Biochemist: A tyrosine juts from a helix of our target, 3-dehydroquinate dehydratase, right where a 68-residue minibinder is modelled to sit.

The target sequence is: MNRVAVIHGPNLNLLGRREPEVYGTKSLENINKEIEKRANNLKIEVDIFQSNHEGEIIDFIHDNYKALSGIIINPGGLTHYSIALRDALAAVRLPVVEVHISNIHKREDFRHRSVIASVAVGQITGLGTEGYLYALEAIVNIIKKGSY

The starting binder is: GLKITINEEDVKLDDDGNLIKIRIRITDDDFDDDDFDDDGRVVTLLFKREFFEYFVKIIIEYIEKLLQ

This is the structural model for those sequences.
Amino acid sequence: MNRVAVIHGPNLNLLGRREPEVYGTKSLENINKEIEKRANNLKIEVDIFQSNHEGEIIDFIHDNYKALSGIIINPGGLTHYSIALRDALAAVRLPVVEVHISNIHKREDFRHRSVIASVAVGQITGLGTEGYLYALEAIVNIIKKGSY
Amino acid sequence: GLKITINEEDVKLDDDGNLIKIRIRITDDDFDDDDFDDDGRVVTLLFKREFFEYFVKIIIEYIEKLLQ
Repeated sequence: MNRVAVIHGPNLNLLGRREPEVYGTKSLENINKEIEKRANNLKIEVDIFQSNHEGEIIDFIHDNYKALSGIIINPGGLTHYSIALRDALAAVRLPVVEVHISNIHKREDFRHRSVIASVAVGQITGLGTEGYLYALEAIVNIIKKGSY
Repeated sequence: GLKITINEEDVKLDDDGNLIKIRIRITDDDFDDDDFDDDGRVVTLLFKREFFEYFVKIIIEYIEKLLQ
């Protein structure tokens, strides 16, 4: 059975509490339950991980990549500057789908660039929390067809 | 009513033709109060061309959901 990591970066533990006009009202726990339900329907396993610490995210990737078929990641603010995270994702040579709840391309200029996008197979922005579910559908199809 | 717009400038290829960017604008002509940025009304997908069918499917499913 294929196994996909779903990684939530810094500050995503506060979903549902702050900036509901930007991120909506669903908590991270609610989003993760929806992810697990969709993964079960898609017949895949998911490892869900959240950290506010760059190094913990990198260590998670290093510790688990041999058992993974793909990675879905919302890197939070790390998106815009973390070469270390970018390199960790590139090194494991798995399909990576990058997700953002808001449309980062419509915000401050410093949010427009993603250093993750160049090592990802795709980036999904502005679909709210459902973006994670669509990312699961896409990555499962990429894994199943072996087209990556 | 709900207006879904993809203009010519909203679909781009990189110089190599390998990376596709699609921007979908969603507006509601009703008095939707937009006192924060309009991130929730603009969807952007950026993806490698070889995975086109999997990411376009996201667009179709999202639009179908909006029309329910």

How do they meet?

Structural biologist: That tyrosine is the target's Tyr134, and the binder's helix lies against it. Alongside, a binder strand pairs with the target's backbone from Val121 to Thr125. All the structures here are computed, so every effect on binding is a prediction rather than a measurement.

Biochemist: Start with the binder swap Y54E. Better binder, worse binder, or equivalent?

Structural biologist: A better binder, by prediction. Tyr54, on the binder's helix, rests against the target's Asn141, Ile142 and Lys145. Glutamate still reaches the first two and forms a salt bridge with Lys145, while the binder's Glu50 gains a backbone hydrogen bond to the same lysine. The charge pairing probably helps, though nearby packing also shifts. Glu54 joins the running best.

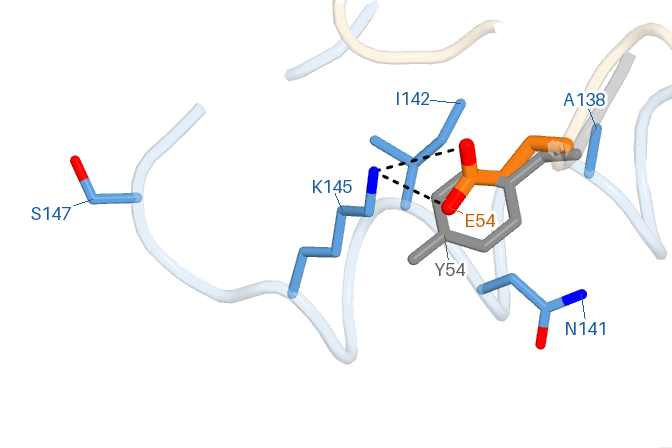
Y54E beside target Asn141, Ile142 and Lys145, with the old side chain gray, the new one orange and target residues blue. Here and below, any dashes link polar atoms that lie close in one sampled model; the text follows the consensus of the predictions, so the two can differ.

Biochemist: Explain what T44Y does to binding.

Structural biologist: It is predicted to impair it. On the binder's pairing strand, Thr44 hydrogen-bonds to the target's Asn103 and Thr125 and touches His105. Tyrosine retains only the bond between backbones at Thr125, and the binder's Gly40 loses a backbone hydrogen bond to target Lys106. A bulky ring apparently cannot stand in for a small hydroxyl-bearing side chain here. Thr44 stays.

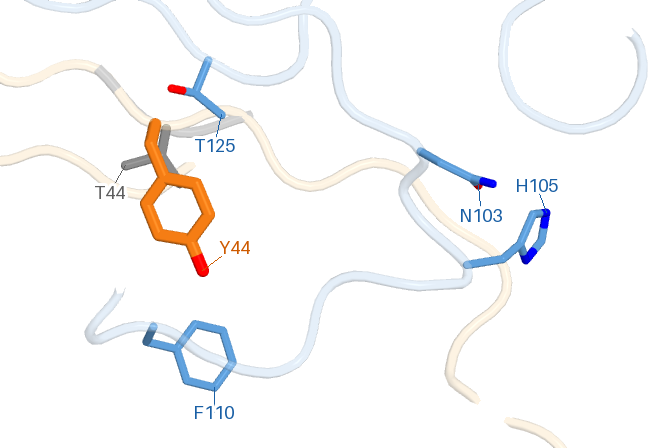
T44Y with target Asn103, His105, Phe110 and Thr125.

Biochemist: I'm thinking about D16S. Worth it?

Structural biologist: Not for binding; no change is expected. Position 16 lies in a binder loop, where neither aspartate nor serine makes lasting contact with the target. The binder's Phe51 picks up a contact with target Ser147, to no evident benefit, and the swap is left behind.

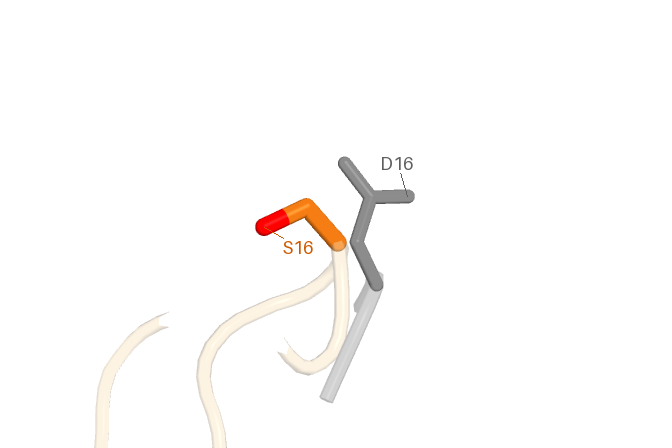
D16S, with no target residue near enough to draw.

Biochemist: Tighter or looser binding after F55W, I58V and K65D together?

Structural biologist: Neither, really, in the prediction. All three are on the binder's helix. Trp55 keeps the phenylalanine's largely hydrophobic surroundings on the target, adds Ala138 and hydrogen-bonds to the backbone of Val121. Val58 stays on target Tyr134 but exchanges Ile124 for Glu137 and Ala138. Asp65 gives up the lysine's salt bridge to target Glu130 and hydrogen-bonds to Tyr134. Gains and losses may cancel, or each may be small. The running best is unchanged.

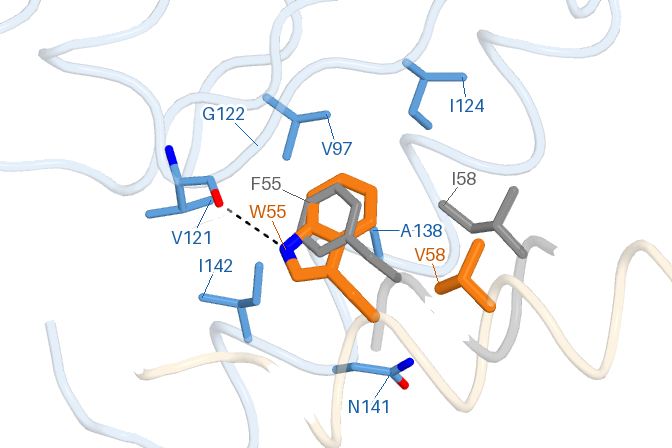
F55W and I58V among target Val97, Val121, Ile124, Ala138 and Ile142.

Biochemist: How does D38E compare with the running best?

Structural biologist: It is predicted to match it. The binder's loop residue Asp38 only grazes target Lys106, and glutamate finds no steady partner, so Asp38 stays. The bond from binder Gly40 to Lys106 disappears again, which suggests that its loss alone doesn't explain T44Y.

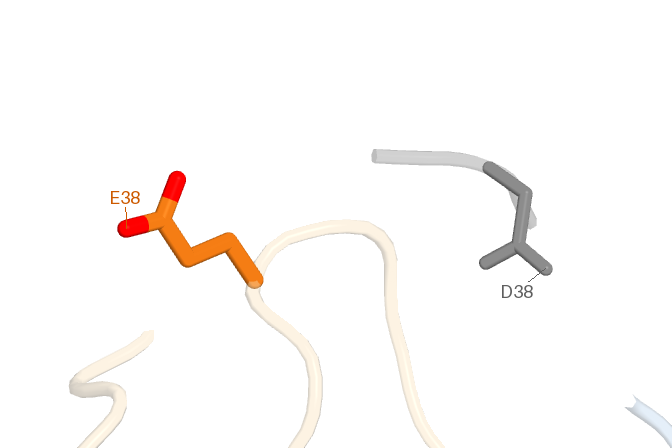
D38E, with the old binder laid onto the new pose and no target residue close enough to show.

Biochemist: Evaluate Y62I: better, worse, or equivalent?

Structural biologist: Better, as modelled. Tyrosine and isoleucine at this binder helix position both lie against the target's Leu127 and Tyr134. Their neighbours adjust: binder Phe55 trades target Val97 for Ala138, and binder Ile58 trades target Ile124 for Glu137. A compact hydrophobic side chain may let the helix settle more comfortably, but the contacts alone don't explain the gain. Ile62 is carried forward.

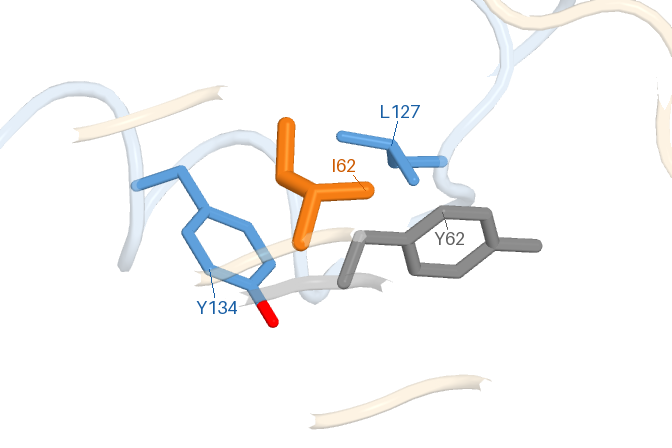
Y62I against target Leu127 and Tyr134.

Biochemist: What does F51Q do to binding?

Structural biologist: It severely impairs predicted binding. Phe51, in the loop before the binder's helix, nestles against the target's Val121, Ile142 and Lys145. With glutamine, the binder can no longer be placed reliably, so there are no new contacts to trust. A polar amide is presumably a poor replacement for a ring covering greasy side chains. Phe51 stays.

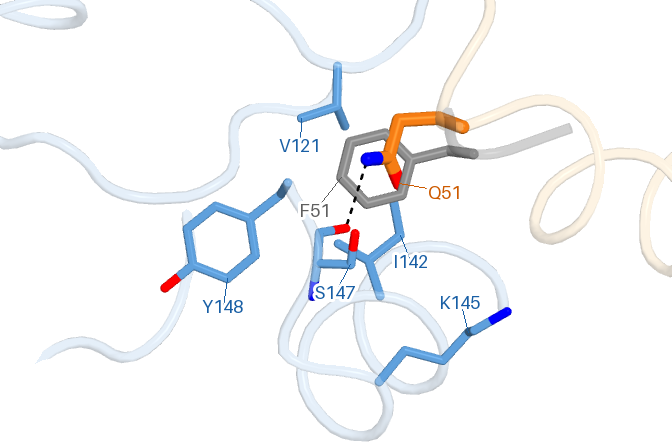
F51Q near target Val121, Ile142, Lys145 and Tyr148.

Biochemist: What about V43H, I62V and K65Y in one step? Worth it?

Structural biologist: Probably not; binding is predicted to fall sharply. The binder's Val43, on the strand, and Ile62, on the helix, both touch target Leu127, with Ile62 also meeting Tyr134. Binder Lys65 now only brushes target Glu130 and Tyr134. The variant has no dependable pose. A polar histidine and a shorter valine could spoil the hydrophobic cover over Leu127, but no single swap can be blamed. None is kept.

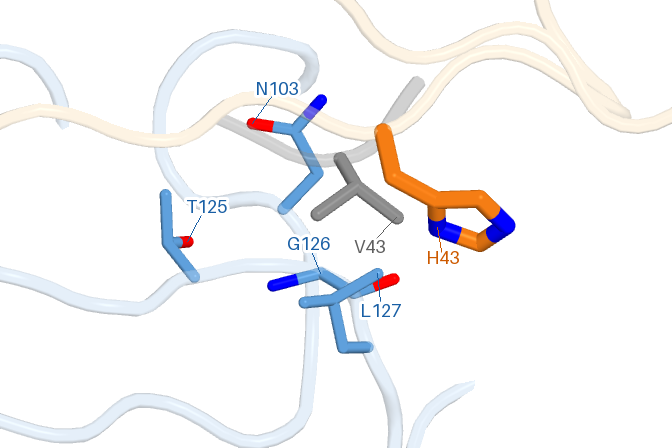
V43H with target Asn103, Thr125, Gly126 and Leu127.

Biochemist: Tighter or looser after E54D?

Structural biologist: Much looser, by prediction. The binder's Glu54 lies along target Asn141, Ile142 and Lys145, with a backbone hydrogen bond to Asn141 and the salt bridge to Lys145. Aspartate has the same charge but is one carbon shorter, and the binder's placement becomes uncertain. Since uncharged tyrosine is tolerated here, I infer that reach is essential and that charge helps once the side chain is long enough. Glu54 stays.

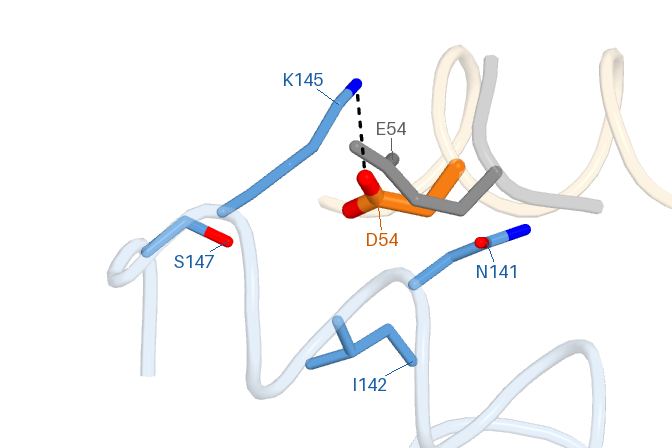
E54D beside target Asn141, Ile142, Lys145 and Ser147.

Biochemist: Evaluate E8K against the running best.

Structural biologist: It is expected to perform about the same. Neither residue at this binder loop position holds on to the target. A salt bridge appears elsewhere, between binder Asp38 and target Lys106, but exposed ion pairs often contribute little because water competes for both charges. The swap isn't adopted.

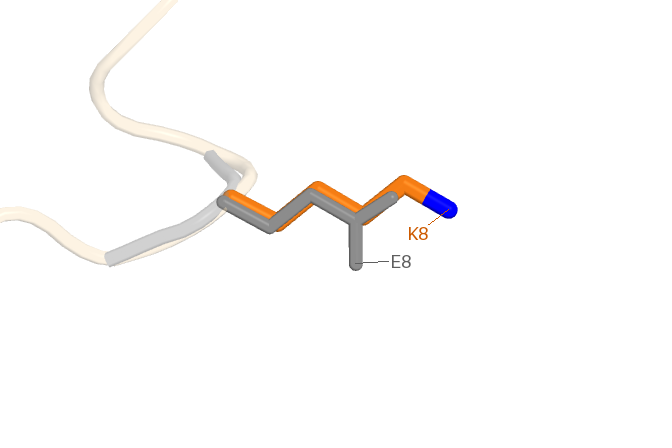
E8K, with no target residue within drawing range.

Biochemist: Does E50Y make a better binder, a worse one, or an equivalent one?

Structural biologist: An equivalent one, as computed. This binder loop residue has a backbone hydrogen bond to target Lys145 with either side chain. Tyrosine also leans on the lysine, while binder Phe55 loses touch with target Ile124. The added contact brings no net advantage, so Glu50 remains.

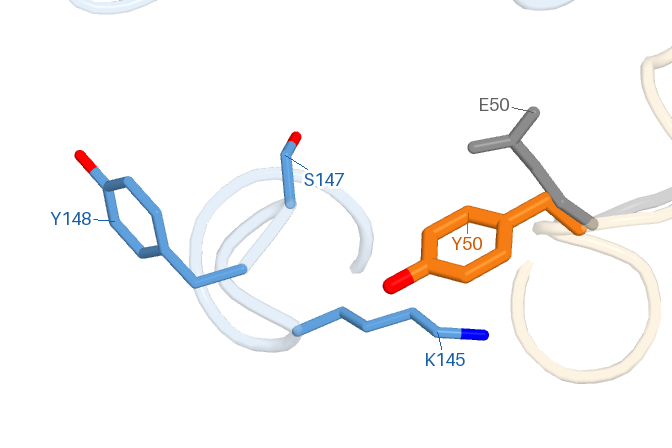
E50Y near target Lys145, Ser147 and Tyr148.

Biochemist: Explain what F51Y does.

Structural biologist: It leaves predicted binding essentially unchanged. The binder's Tyr51 meets the same target residues as phenylalanine: Val121, Ile142 and Lys145. Set beside the glutamine result, that suggests the ring is what counts, and an added hydroxyl is merely tolerated. The running best keeps Phe51.

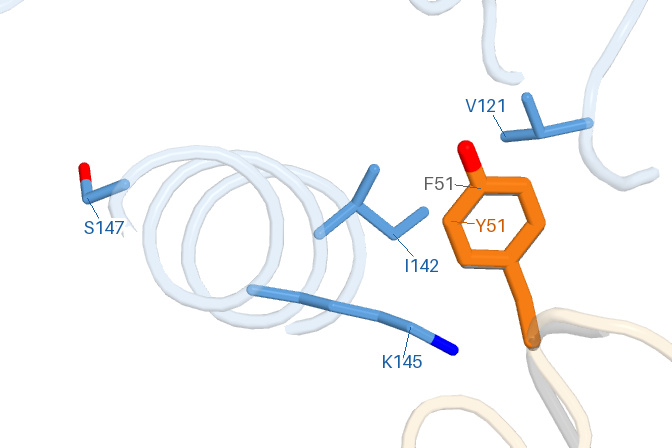
F51Y against target Val121, Ile142 and Lys145.

Biochemist: Now I'm thinking about L19W, K21R and I58V together. Worth it?

Structural biologist: Probably, yes. A gain in binding is predicted. Positions 19 and 21 are on another binder strand. Leu19 has no stable target contact, whereas the larger tryptophan reaches target Val121. Lys21 skims target His105, and arginine makes no lasting contact. On the binder's helix, Val58 touches target Tyr134, Glu137 and Ala138, just as isoleucine does.

There are losses too, including the hydrogen bond from binder Thr44 to target Asn103 and the packing of binder Leu46 against target Gln123. Extra hydrophobic cover from Trp19 is a plausible reason for the gain, but this step doesn't separate the swaps. All three enter the running best.

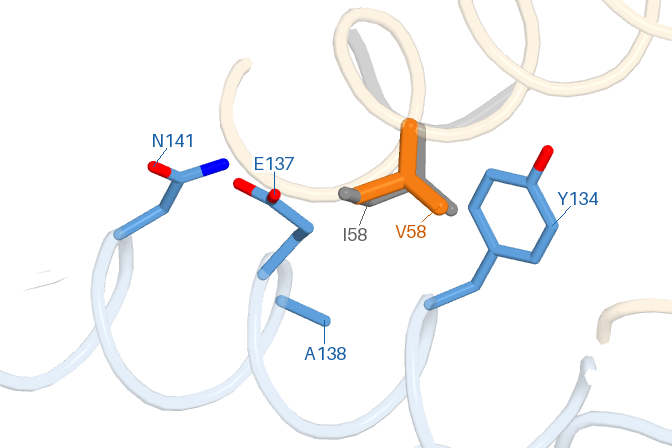
I58V with target Tyr134, Glu137, Ala138 and Asn141.

Biochemist: Tighter or looser with V43M, L46D and F51D?

Structural biologist: Far looser is the prediction. In the running best, Val43 touches target Leu127, Leu46 pairs its backbone with target Gln123, and Phe51 sits among target Val121, Ile142, Lys145 and Tyr148. The variant yields no trustworthy arrangement. Given F51Q, replacing that ring with a charge is a natural suspect, though either strand swap could contribute, and aspartate generally suits strands poorly. All three are dropped.

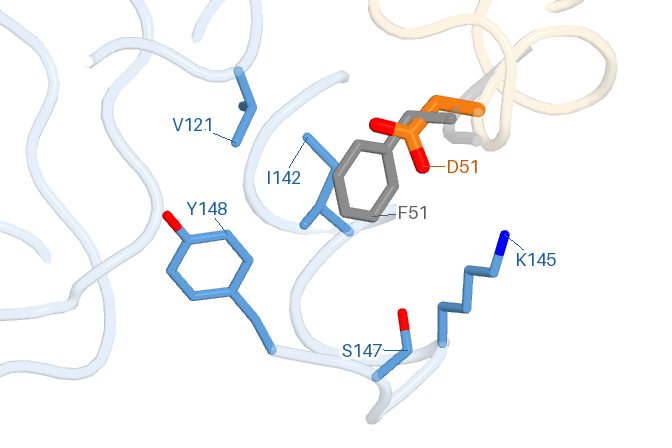
F51D, with the variant laid onto the earlier design's pose, near target Val121, Ile142, Lys145 and Tyr148.

Biochemist: How does a step with L46S, E50R and E61R compare with the running best?

Structural biologist: It probably matches it in modelled binding. The binder's Ser46 and Arg50 preserve the backbone hydrogen bonds to target Gln123 and Lys145, respectively. On the binder's helix, Glu61 sits near the like-charged target Glu137. Arginine turns that into a salt bridge but comes close to the target's Arg38, perhaps exchanging one repulsion for another. These swaps aren't carried forward.

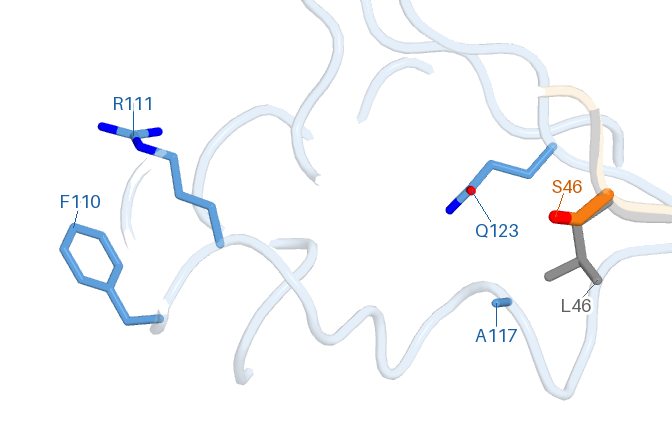
L46S with target Phe110, Arg111, Ala117 and Gln123.

Biochemist: Evaluate F55W on its own: better, worse, or equivalent?

Structural biologist: Equivalent, by prediction. The binder's Phe55 contacts target Val121, Gly122, Ala138 and Ile142. Tryptophan adds Val97 and Ile124, and hydrogen-bonds to Val121's backbone instead of packing against that residue. Meanwhile, binder Trp19 loses target Val121 and binder Leu45 loses target Ile124. The larger ring may just be taking over its neighbours' work. Phe55 stays.

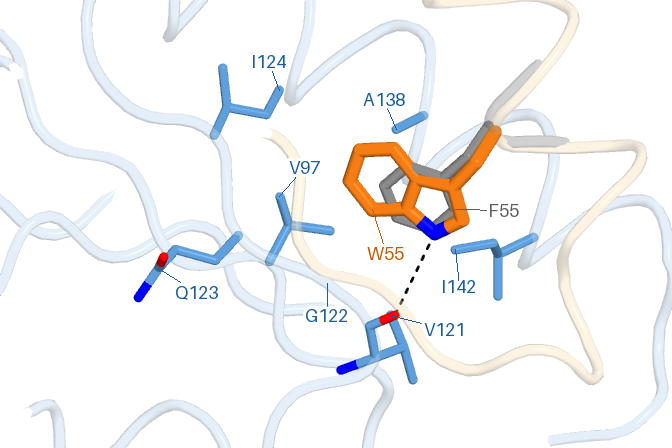
F55W among target Val97, Val121, Gly122, Ile124, Ala138 and Ile142.

Biochemist: Which design is best overall?

Structural biologist: The one carrying L19W, K21R, Y54E, I58V and Y62I, which is predicted to bind far better than the start.

Its sequence is: GLKITINEEDVKLDDDGNWIRIRIRITDDDFDDDDFDDDGRVVTLLFKREFFEEFVKVIIEIIEKLLQ

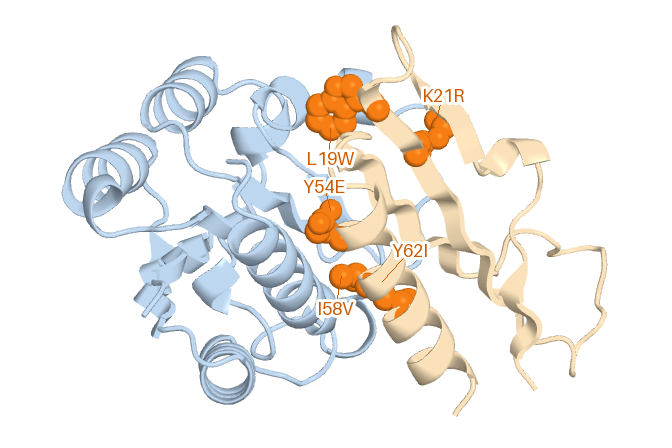
The whole final complex, with the target pale blue, the binder pale orange and side chains that differ from the start as orange spheres.

Biochemist: So what does this target want from a binder?

Structural biologist: The predictions favor a strand that pairs with the target's backbone through binder positions 44, 46 and 48, with threonine preferred to tyrosine at 44. Beside it they favor hydrophobic cover: an aromatic ring at binder position 51 over target Val121 and Ile142, phenylalanine or tryptophan at 55, and compact branched side chains at 43, 58 and 62 around target Leu127 and Tyr134. Of those three, only isoleucine at 62 is supported by a single swap, and the binder's Trp19 likewise has support only as part of a group. Binder position 54 does best with glutamate, long enough to lie along the target's helix and pair with its Lys145.

They argue against shortening that glutamate, putting a small polar or charged residue at 51, or crowding 44 with a ring. Swaps in binder loops that don't engage the target are expected to change little.